The target is a TIGR02444 family protein from Pseudoalteromonas, or possibly one domain of it.

Target sequence: MTSPNKTKTVDISAEGFWHFSCEEYAQNKYYSKGKQSFNLLELQNKFGKNVNICLLMLYLDKFQIKSNQEVLLKLIQTITHFDTTYLLPLRMLRKKLKSQYDDIELYKSIRSKLLDAELLMEKHQQSQLIVTLKNYSLTHNDLVDNLSFYLNFNEKLI

Starting nanobody, numbered sequentially along the chain: QVQLQESGGGLVQPGGSLRLSCAASGSLDLILAMGWYRQTPGNQRELVATILGSIATNYADSLKGRFTISRENAENTVYLQMNSLKPEDTAIYYCKYIDDIEDDTLEDYWGQGTQVTVSS

Predicted structure:
């Protein structure tokens, strides 16, 4: 009898995920998609990928925990409405202010508050992703690349 | 175009404190992140602390409780308060800013570094 693909009860927590995510953001890393590389914001803006799901896939890769299509679909379902209705529009508003700003008196305060609000909403979204993830028994695998799995995932494909 | 200048480094006895600061000049758009890194001879730069926006602070695990990152709202200045300093904290400390430029193009800016020496 093989050692089963039973969950490593790795202590995956919202706090650990957020800590990992802040560190990943601070490094401004680039990730392979096809023959090119992109940062997290480019993956979102060019390919419609959710940054927090990207980060979660990287976090699972760190622990050698393999995701699958069922889990990924549920993670996407968990965040899609809030992301498309509130977070993405908020980010776009913040971006529009940057492109239109000049010497507005409140520019620095407004920009800082909008970014901070976005970060708080993203942190909450990460907590919801962790809650969803914990409903599943996940498999340890020495050779995981969950990020590539997500980046190549297409709801029309397969 | 953006220039970062660290200050506040120097020589301090074990158990002492230092406060590093990093000021940015030039044209900044949206500062996504500010942070501090350090480098010892023969090693790669390692993360010390970051702040995303003005609220999301993060620290290397080995430094918990001794170092505090903060920013000053009006000046685009980031600080690192270093307490209970140890000889192993001796390093060149660099600040880093990540600026979010048009079309979510991220630009990294690094300071020139400031030496911190903790001698017994």
């Amino acid at each position: 009898m093989t050692s089963p693909n039973k969950t490593k009860t790795v202590d995956i927590s919202a706090e650990g995920f957020w800590h990992f995510s802040c560190e990943e953001y601070a490094q401004n890393k680039y990730y392979s998609k096809g023959k090119q590389s992109f940062n997290l914001l480019e993956l979102q803006n060019k390919f419609g990928k959710n940054v927090n799901i990207c980060l979660l896939m990287l976090y699972l890769d760190k622990f050698q925990i393999k995701s699958n299509q069922e889990v990924l679909l549920k993670l996407i379902q968990t965040i899609t409405h809030f992301d498309t209705t509130y977070l993405l529009p908020l980010r776009m508003l913040r971006k529009k202010l940057k492109s239109q700003y000049d010497d507005i008196e409140l520019y620095k305060s407004i920009r800082s508050k909008l970014l901070d609000a976005e970060l708080l909403m993203e942190k909450h979204q990460q907590s919801q992703l962790i809650v969803t993830l914990k409903n599943y028994s996940l498999t340890h695998n020495d050779l995981v690349d969950n990020l590539s799995f997500y980046l190549n995932f297409n709801e029309k494909l397969i | 175009q953006v220039q970062l200048q660290e200050s506040g480094g120097g020589l301090v006895q074990p158990g002492g404190s230092l406060r590093l600061s990093c000021a940015a000049s030039g044209s900044l758009d949206l500062i996504l992140a500010m942070g501090w890194y350090r480098q010892t001879p023969g090693n790669q730069r390692e993360l010390v602390a970051t702040i995303l926006g003005s609220i999301a602070t993060n620290y290397a695990d080995s430094l918990k409780g001794r170092f505090t990152i903060s920013r000053e709202n009006a000046e685009n200045t980031v600080y690192l308060q270093m307490n209970s300093l140890k000889p192993e904290d001796t390093a060149i400390y660099y600040c880093k800013y990540i600026d979010d430029i048009e079309d979510d193009t991220l630009e990294d800016y690094w300071g020139q570094g400031t030496q911190v020496t903790v001698s017994s």

All the structures and outcomes here come from computation, and none has been measured in the lab.

What do L32F in the binder's CDR1 and D103E in its CDR3 do?

Prediction: The pair is predicted to strengthen binding, and this design becomes the current lead. F32 keeps the leucine's contacts with target Y25 and L115 and also reaches L119. D103 had no stable partner, whereas the longer E103 forms salt bridges with target R94 and R111. Extra reach plausibly helps at both positions, though the round cannot separate them.

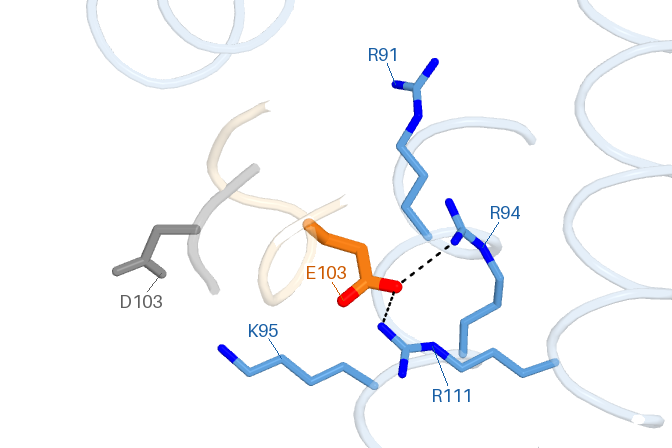
D103E near target R91, R94, K95 and R111, with the old binder overlaid on the new pose, the old side chain gray, the new one orange and target residues blue. The close-ups each come from a single predicted structure, whose polar contacts are dashed; the discussion ignores those that don't recur across predictions.

How does the lead respond to I31V, L52F, G53S and L106E?

Prediction: The variant underperforms badly in silico. V31 loses a marginal contact, while in CDR2, F52 keeps the leucine's partners and S53 adds a hydrogen bond to target D116. The clearest loss is in CDR3, where E106 gives up packing against target L41 and a backbone hydrogen bond to N39. A charge probably suits that hydrophobic contact poorly.

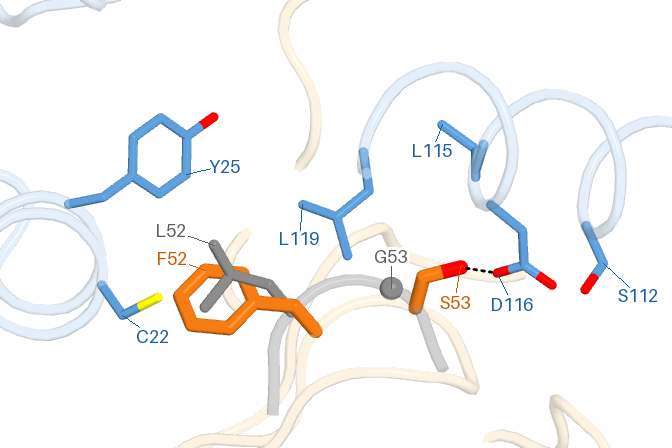
L52F and G53S with target C22, Y25, D116 and L119.

What about I55V and N58Y, both in CDR2?

Prediction: Together they are predicted to boost binding, and both are carried into the new lead. The smaller V55 still rests on target D116, L119 and L120. Y58 drops the asparagine's hydrogen bond to target H19 but lies across H19, C22 and now E23. The ring's broader coverage of this helix may contribute.

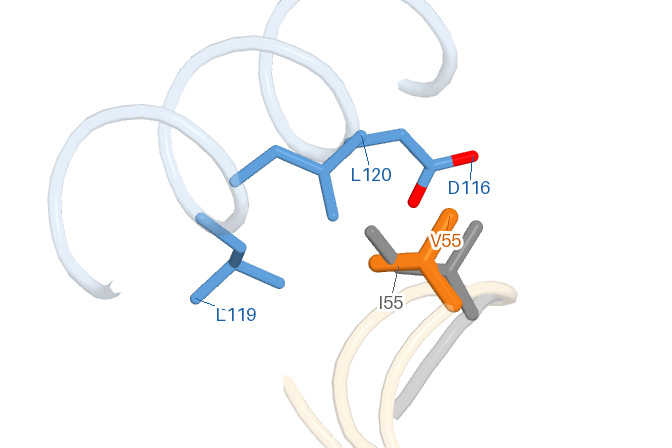
I55V beside target D116, L119 and L120.

What happens with Y58D and D104L?

Prediction: Predicted binding is essentially unchanged, and the lead stays. D58 restores a hydrogen bond to target H19 but puts a negative charge near E23, effects that may cancel. L104 bonds to target N45 through its backbone just as the aspartate did, so the side chain seems to matter little there.

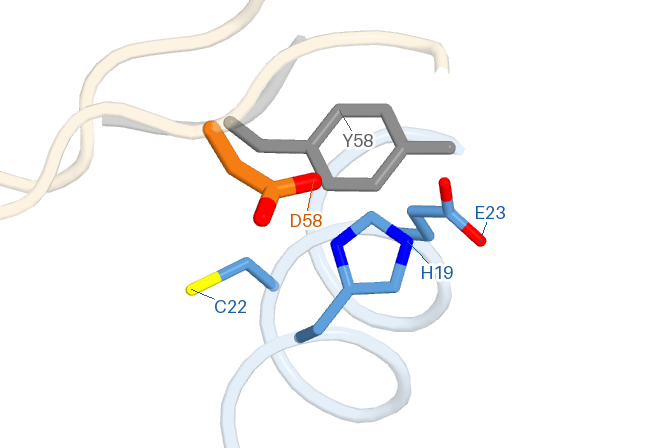
Y58D with target H19, C22 and E23.

How do L52F and L106A fare together?

Prediction: They are predicted to weaken binding sharply. F52 leaves target Y25 for A26 and L119, while binder L47 and V55 lose some packing, perhaps because the ring displaces its neighbors. A106 loses the leucine's contact with target L41 and its backbone bonds to N28 and N39. Either mutation could be responsible.

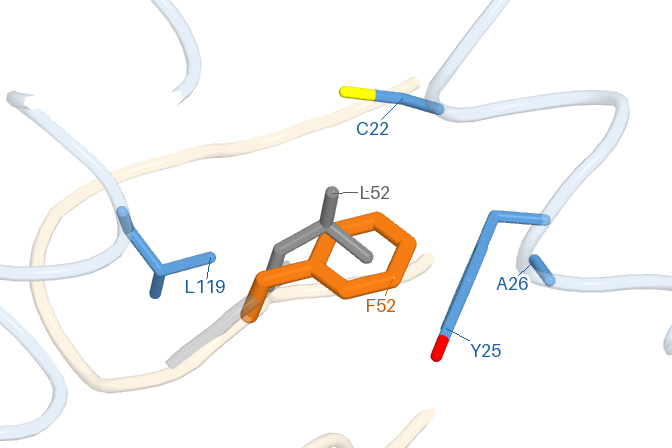
L52F among target C22, Y25, A26 and L119.

What comes of combining S27N, L30P, Y58L and E103P?

Prediction: This round falls far short of the current lead in silico. N27 loses only a glancing contact, and L58 keeps the tyrosine's partners. P30, however, slides off target S112 and L115 toward Y107 and K108, and P103 gives up the salt bridges to R94 and R111 along with a backbone bond to N45. Prolines also restrict the backbone, which may reshape both loops.

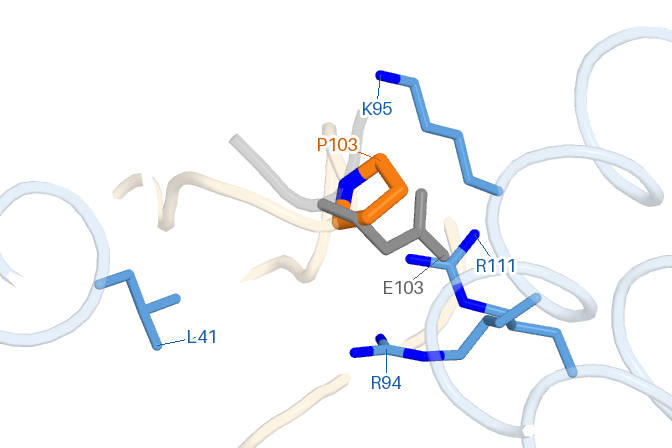
E103P near target L41, R94, K95 and R111.

Where do F32I, L52Y, A56R and D108W take the design?

Prediction: Modelled binding drops steeply. The pose shifts, and I32 retains only target L115 of the phenylalanine's partners. Y52 leaves target Y25 and bonds to the backbone of C22, while R56 reaches L119 and K123. W108 still touches target N28 but loses the aspartate's hydrogen bond. The new contacts apparently do not make up for the original fit.

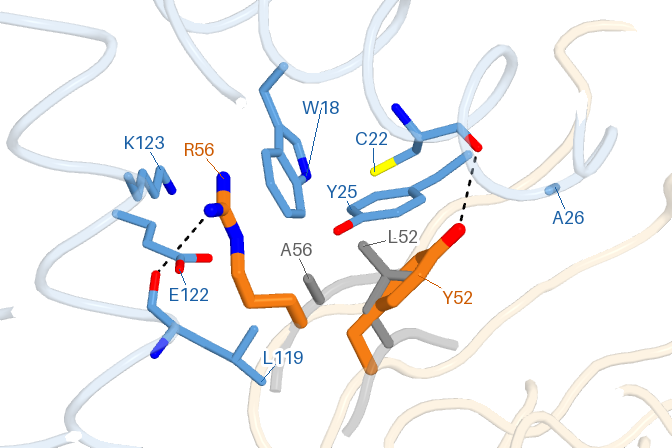
L52Y and A56R with target W18, C22, Y25, L119 and K123.

What is the effect of L30R, L52W, I98F and L106T?

Prediction: The set is predicted to diminish binding greatly. No reliable pose emerges, so only the old contacts offer clues. Binder L30 lay against target R111, where an arginine could be repelled. L52 and I98 sat against the helix carrying target C22, Y25 and A26, where large rings may not fit, and L106 covered target L41.

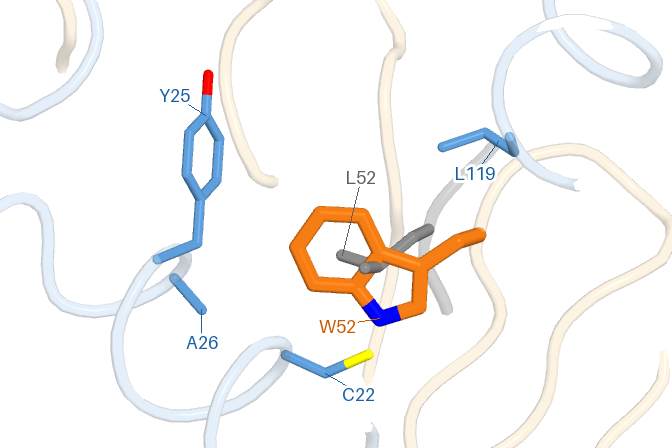
L52W with target C22, Y25, A26 and L119.

How does a round with G53M and K96L turn out?

Prediction: It underperforms by a wide margin in silico, and the binder cannot be placed with confidence. In the lead, G53 just grazes target L115, D116 and L119, possibly leaving no room for methionine. Binder K96 donates hydrogen bonds to the backbone of target A26 and Q27, which a leucine side chain cannot do.

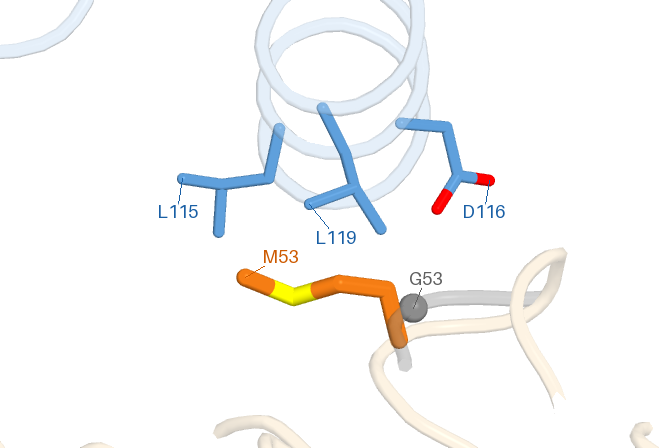
G53M beside target L115, D116 and L119.

What do F32L, S54N, E103D and D104G add up to?

Prediction: The variant is about level with the current lead in silico and is not kept. L32 loses target Y25 and L119, while N54 keeps the serine's bonds to D116 and adds one to S112. D103 trades salt bridges with target R94 and R111 for one with K95, and G104 only brushes the region around N45. Gains and losses may offset each other.

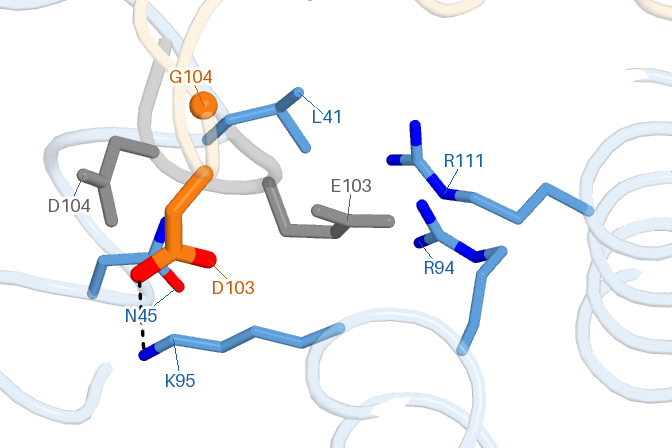
E103D and D104G near target N45, R94, K95 and R111.

What if S27M is paired with K96L?

Prediction: These mutations are predicted to weaken binding. M27 loses just a faint contact with target K108. L96 forfeits the hydrogen bonds to target A26 and Q27, and binder D108 loses its bond to N28, so this polar network is the likelier cause. A pose survives here, which suggests that G53M contributed to the larger drop in the earlier K96L round.

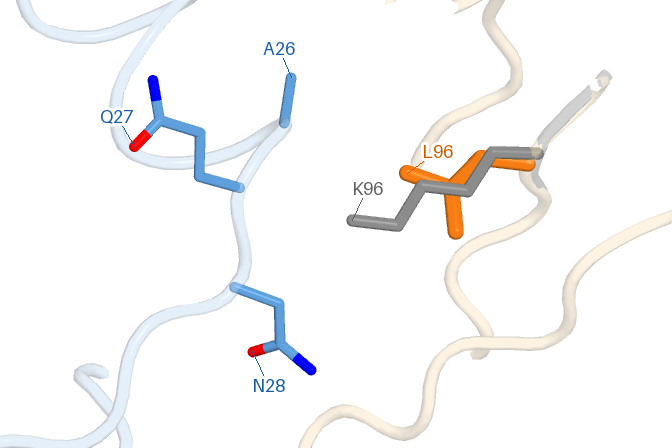
K96L with target A26, Q27 and N28.

How do S54N, T57I, D100R and D104G compare with the lead?

Prediction: The combination outperforms it in silico, and all four mutations pass into the current lead. N54 adds packing to its hydrogen bonds with target D116, G104 keeps the backbone bond to N45, and position 57 has no stable contact before or after. R100 swaps the aspartate's salt bridge with target R94 for one with E118 and lies against L41, despite the nearby positive charges of R91 and R94. That new pairing may help, but no variant isolates it.

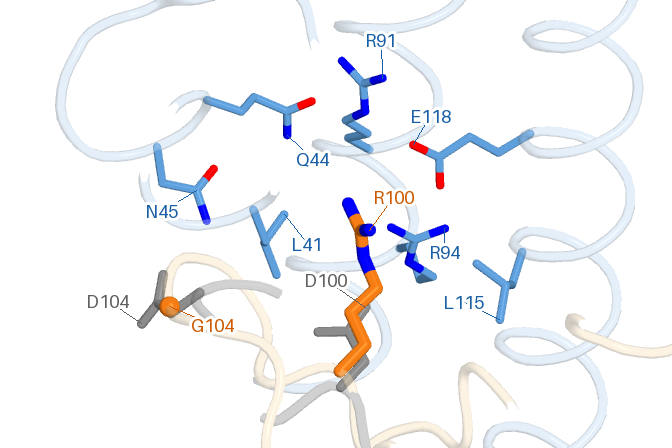
D100R and D104G among target L41, N45, R91, R94 and E118.

What follows from L52W and Y58K?

Prediction: A large loss of binding is predicted, with no trustworthy pose. Y58, which in this lead also hydrogen-bonds to target E23, has already given way to aspartate in a round with little net change. Suspicion therefore leans toward W52, far bulkier than the leucine that nestles against target C22 and Y25, although the lysine is not cleared.

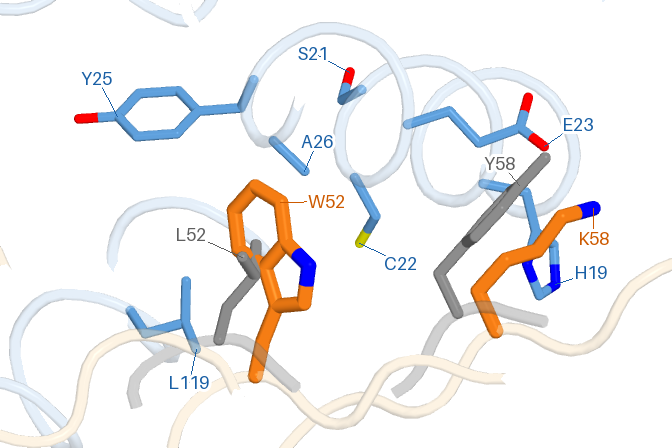
L52W and Y58K with target H19, C22, E23 and Y25.

What about L52R, G53E, E103G and L106N?

Prediction: They are predicted to diminish binding severely, and the complex has no dependable structure. R52 and E53 put charges where small or nonpolar residues met the target's helices. G103 cannot keep the lead's salt bridge to target K95, and N106 replaces the leucine against N28 and L41. Any of these could contribute.

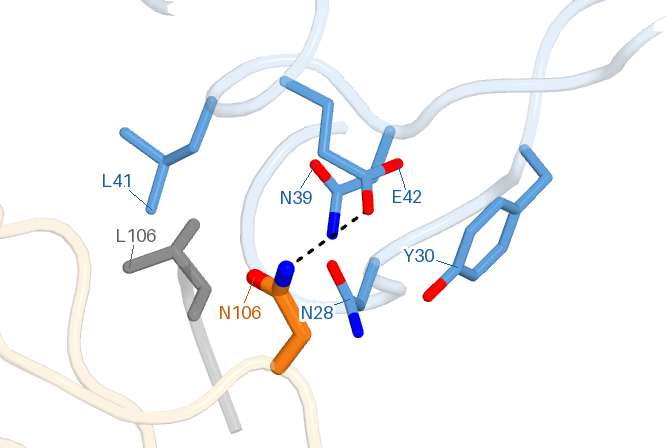
L106N near target N28, N39 and L41.

What difference do A56V and I98L make?

Prediction: The pair underperforms in silico. V56 still touches target W18, and L98 keeps A26 while adding N28, so the local contacts do not explain the decline. Farther away, binder D29 loses target K98 and binder L30 loses R94, which may reflect a small change in how the nanobody sits.

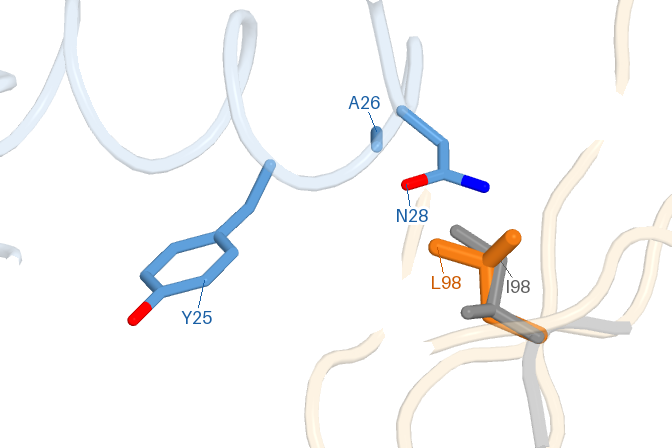
I98L beside target Y25, A26 and N28.

And L30G with R100V?

Prediction: Binding is predicted to weaken, so the lead stands. G30 has no side chain to replace the leucine's packing against target R94, R111, S112 and L115. V100 loses the salt bridge to target E118 and only skims L41. Binder E103 regains its salt bridges to target R94 and R111, but apparently not to enough effect.

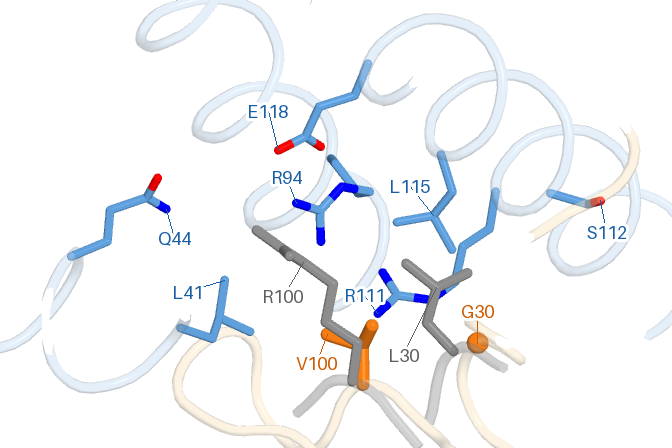
R100V and L30G with target L41, R94, R111, L115 and E118.

The best design overall is the lead from round 12, which carries L32F, S54N, I55V, T57I, N58Y, D100R, D103E and D104G. It far outperforms the starting nanobody in silico, and its interface is predicted with confidence.

Final sequence: QVQLQESGGGLVQPGGSLRLSCAASGSLDLIFAMGWYRQTPGNQRELVATILGNVAIYYADSLKGRFTISRENAENTVYLQMNSLKPEDTAIYYCKYIDRIEEGTLEDYWGQGTQVTVSS

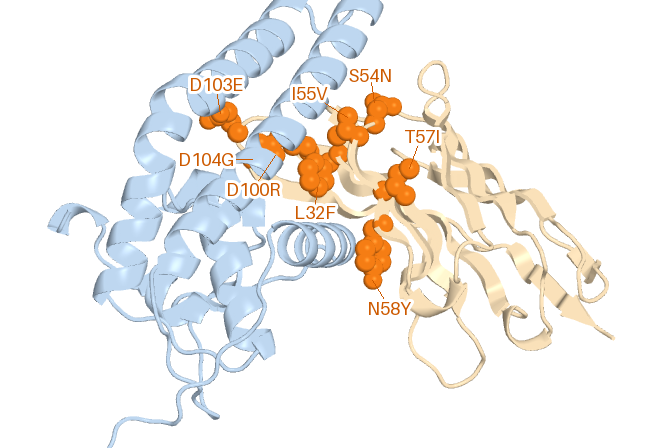
The final complex, with the target pale blue, the binder pale orange and side chains that differ from the start as orange spheres.

For this target, the predictions favor a closely fitted hydrophobic core. Binder L52 sits on target C22 and Y25 with G53 beside it, L30 and F32 cover target L115, and V55 meets L119 and L120. Small A56 lies against target W18, I98 against A26, and L106 against L41.

Around that core, they favor hydrogen bonds from binder K96 to the backbone of target A26 and Q27, from D108 to N28, and from N54 to D116. Acidic binder residues at 29, 102 and 103 complement target R94, K95, K98 and R111, while R100 reaches E118. Position 104 appears tolerant, and 58 somewhat so, with tyrosine in the best design.

The changes to avoid are aromatic or charged residues at binder position 52, a side chain at 53, and the loss of L30, K96 or L106. Every variant with such a change underperformed in silico, although each carried other mutations too, so these are recurring patterns rather than isolated effects.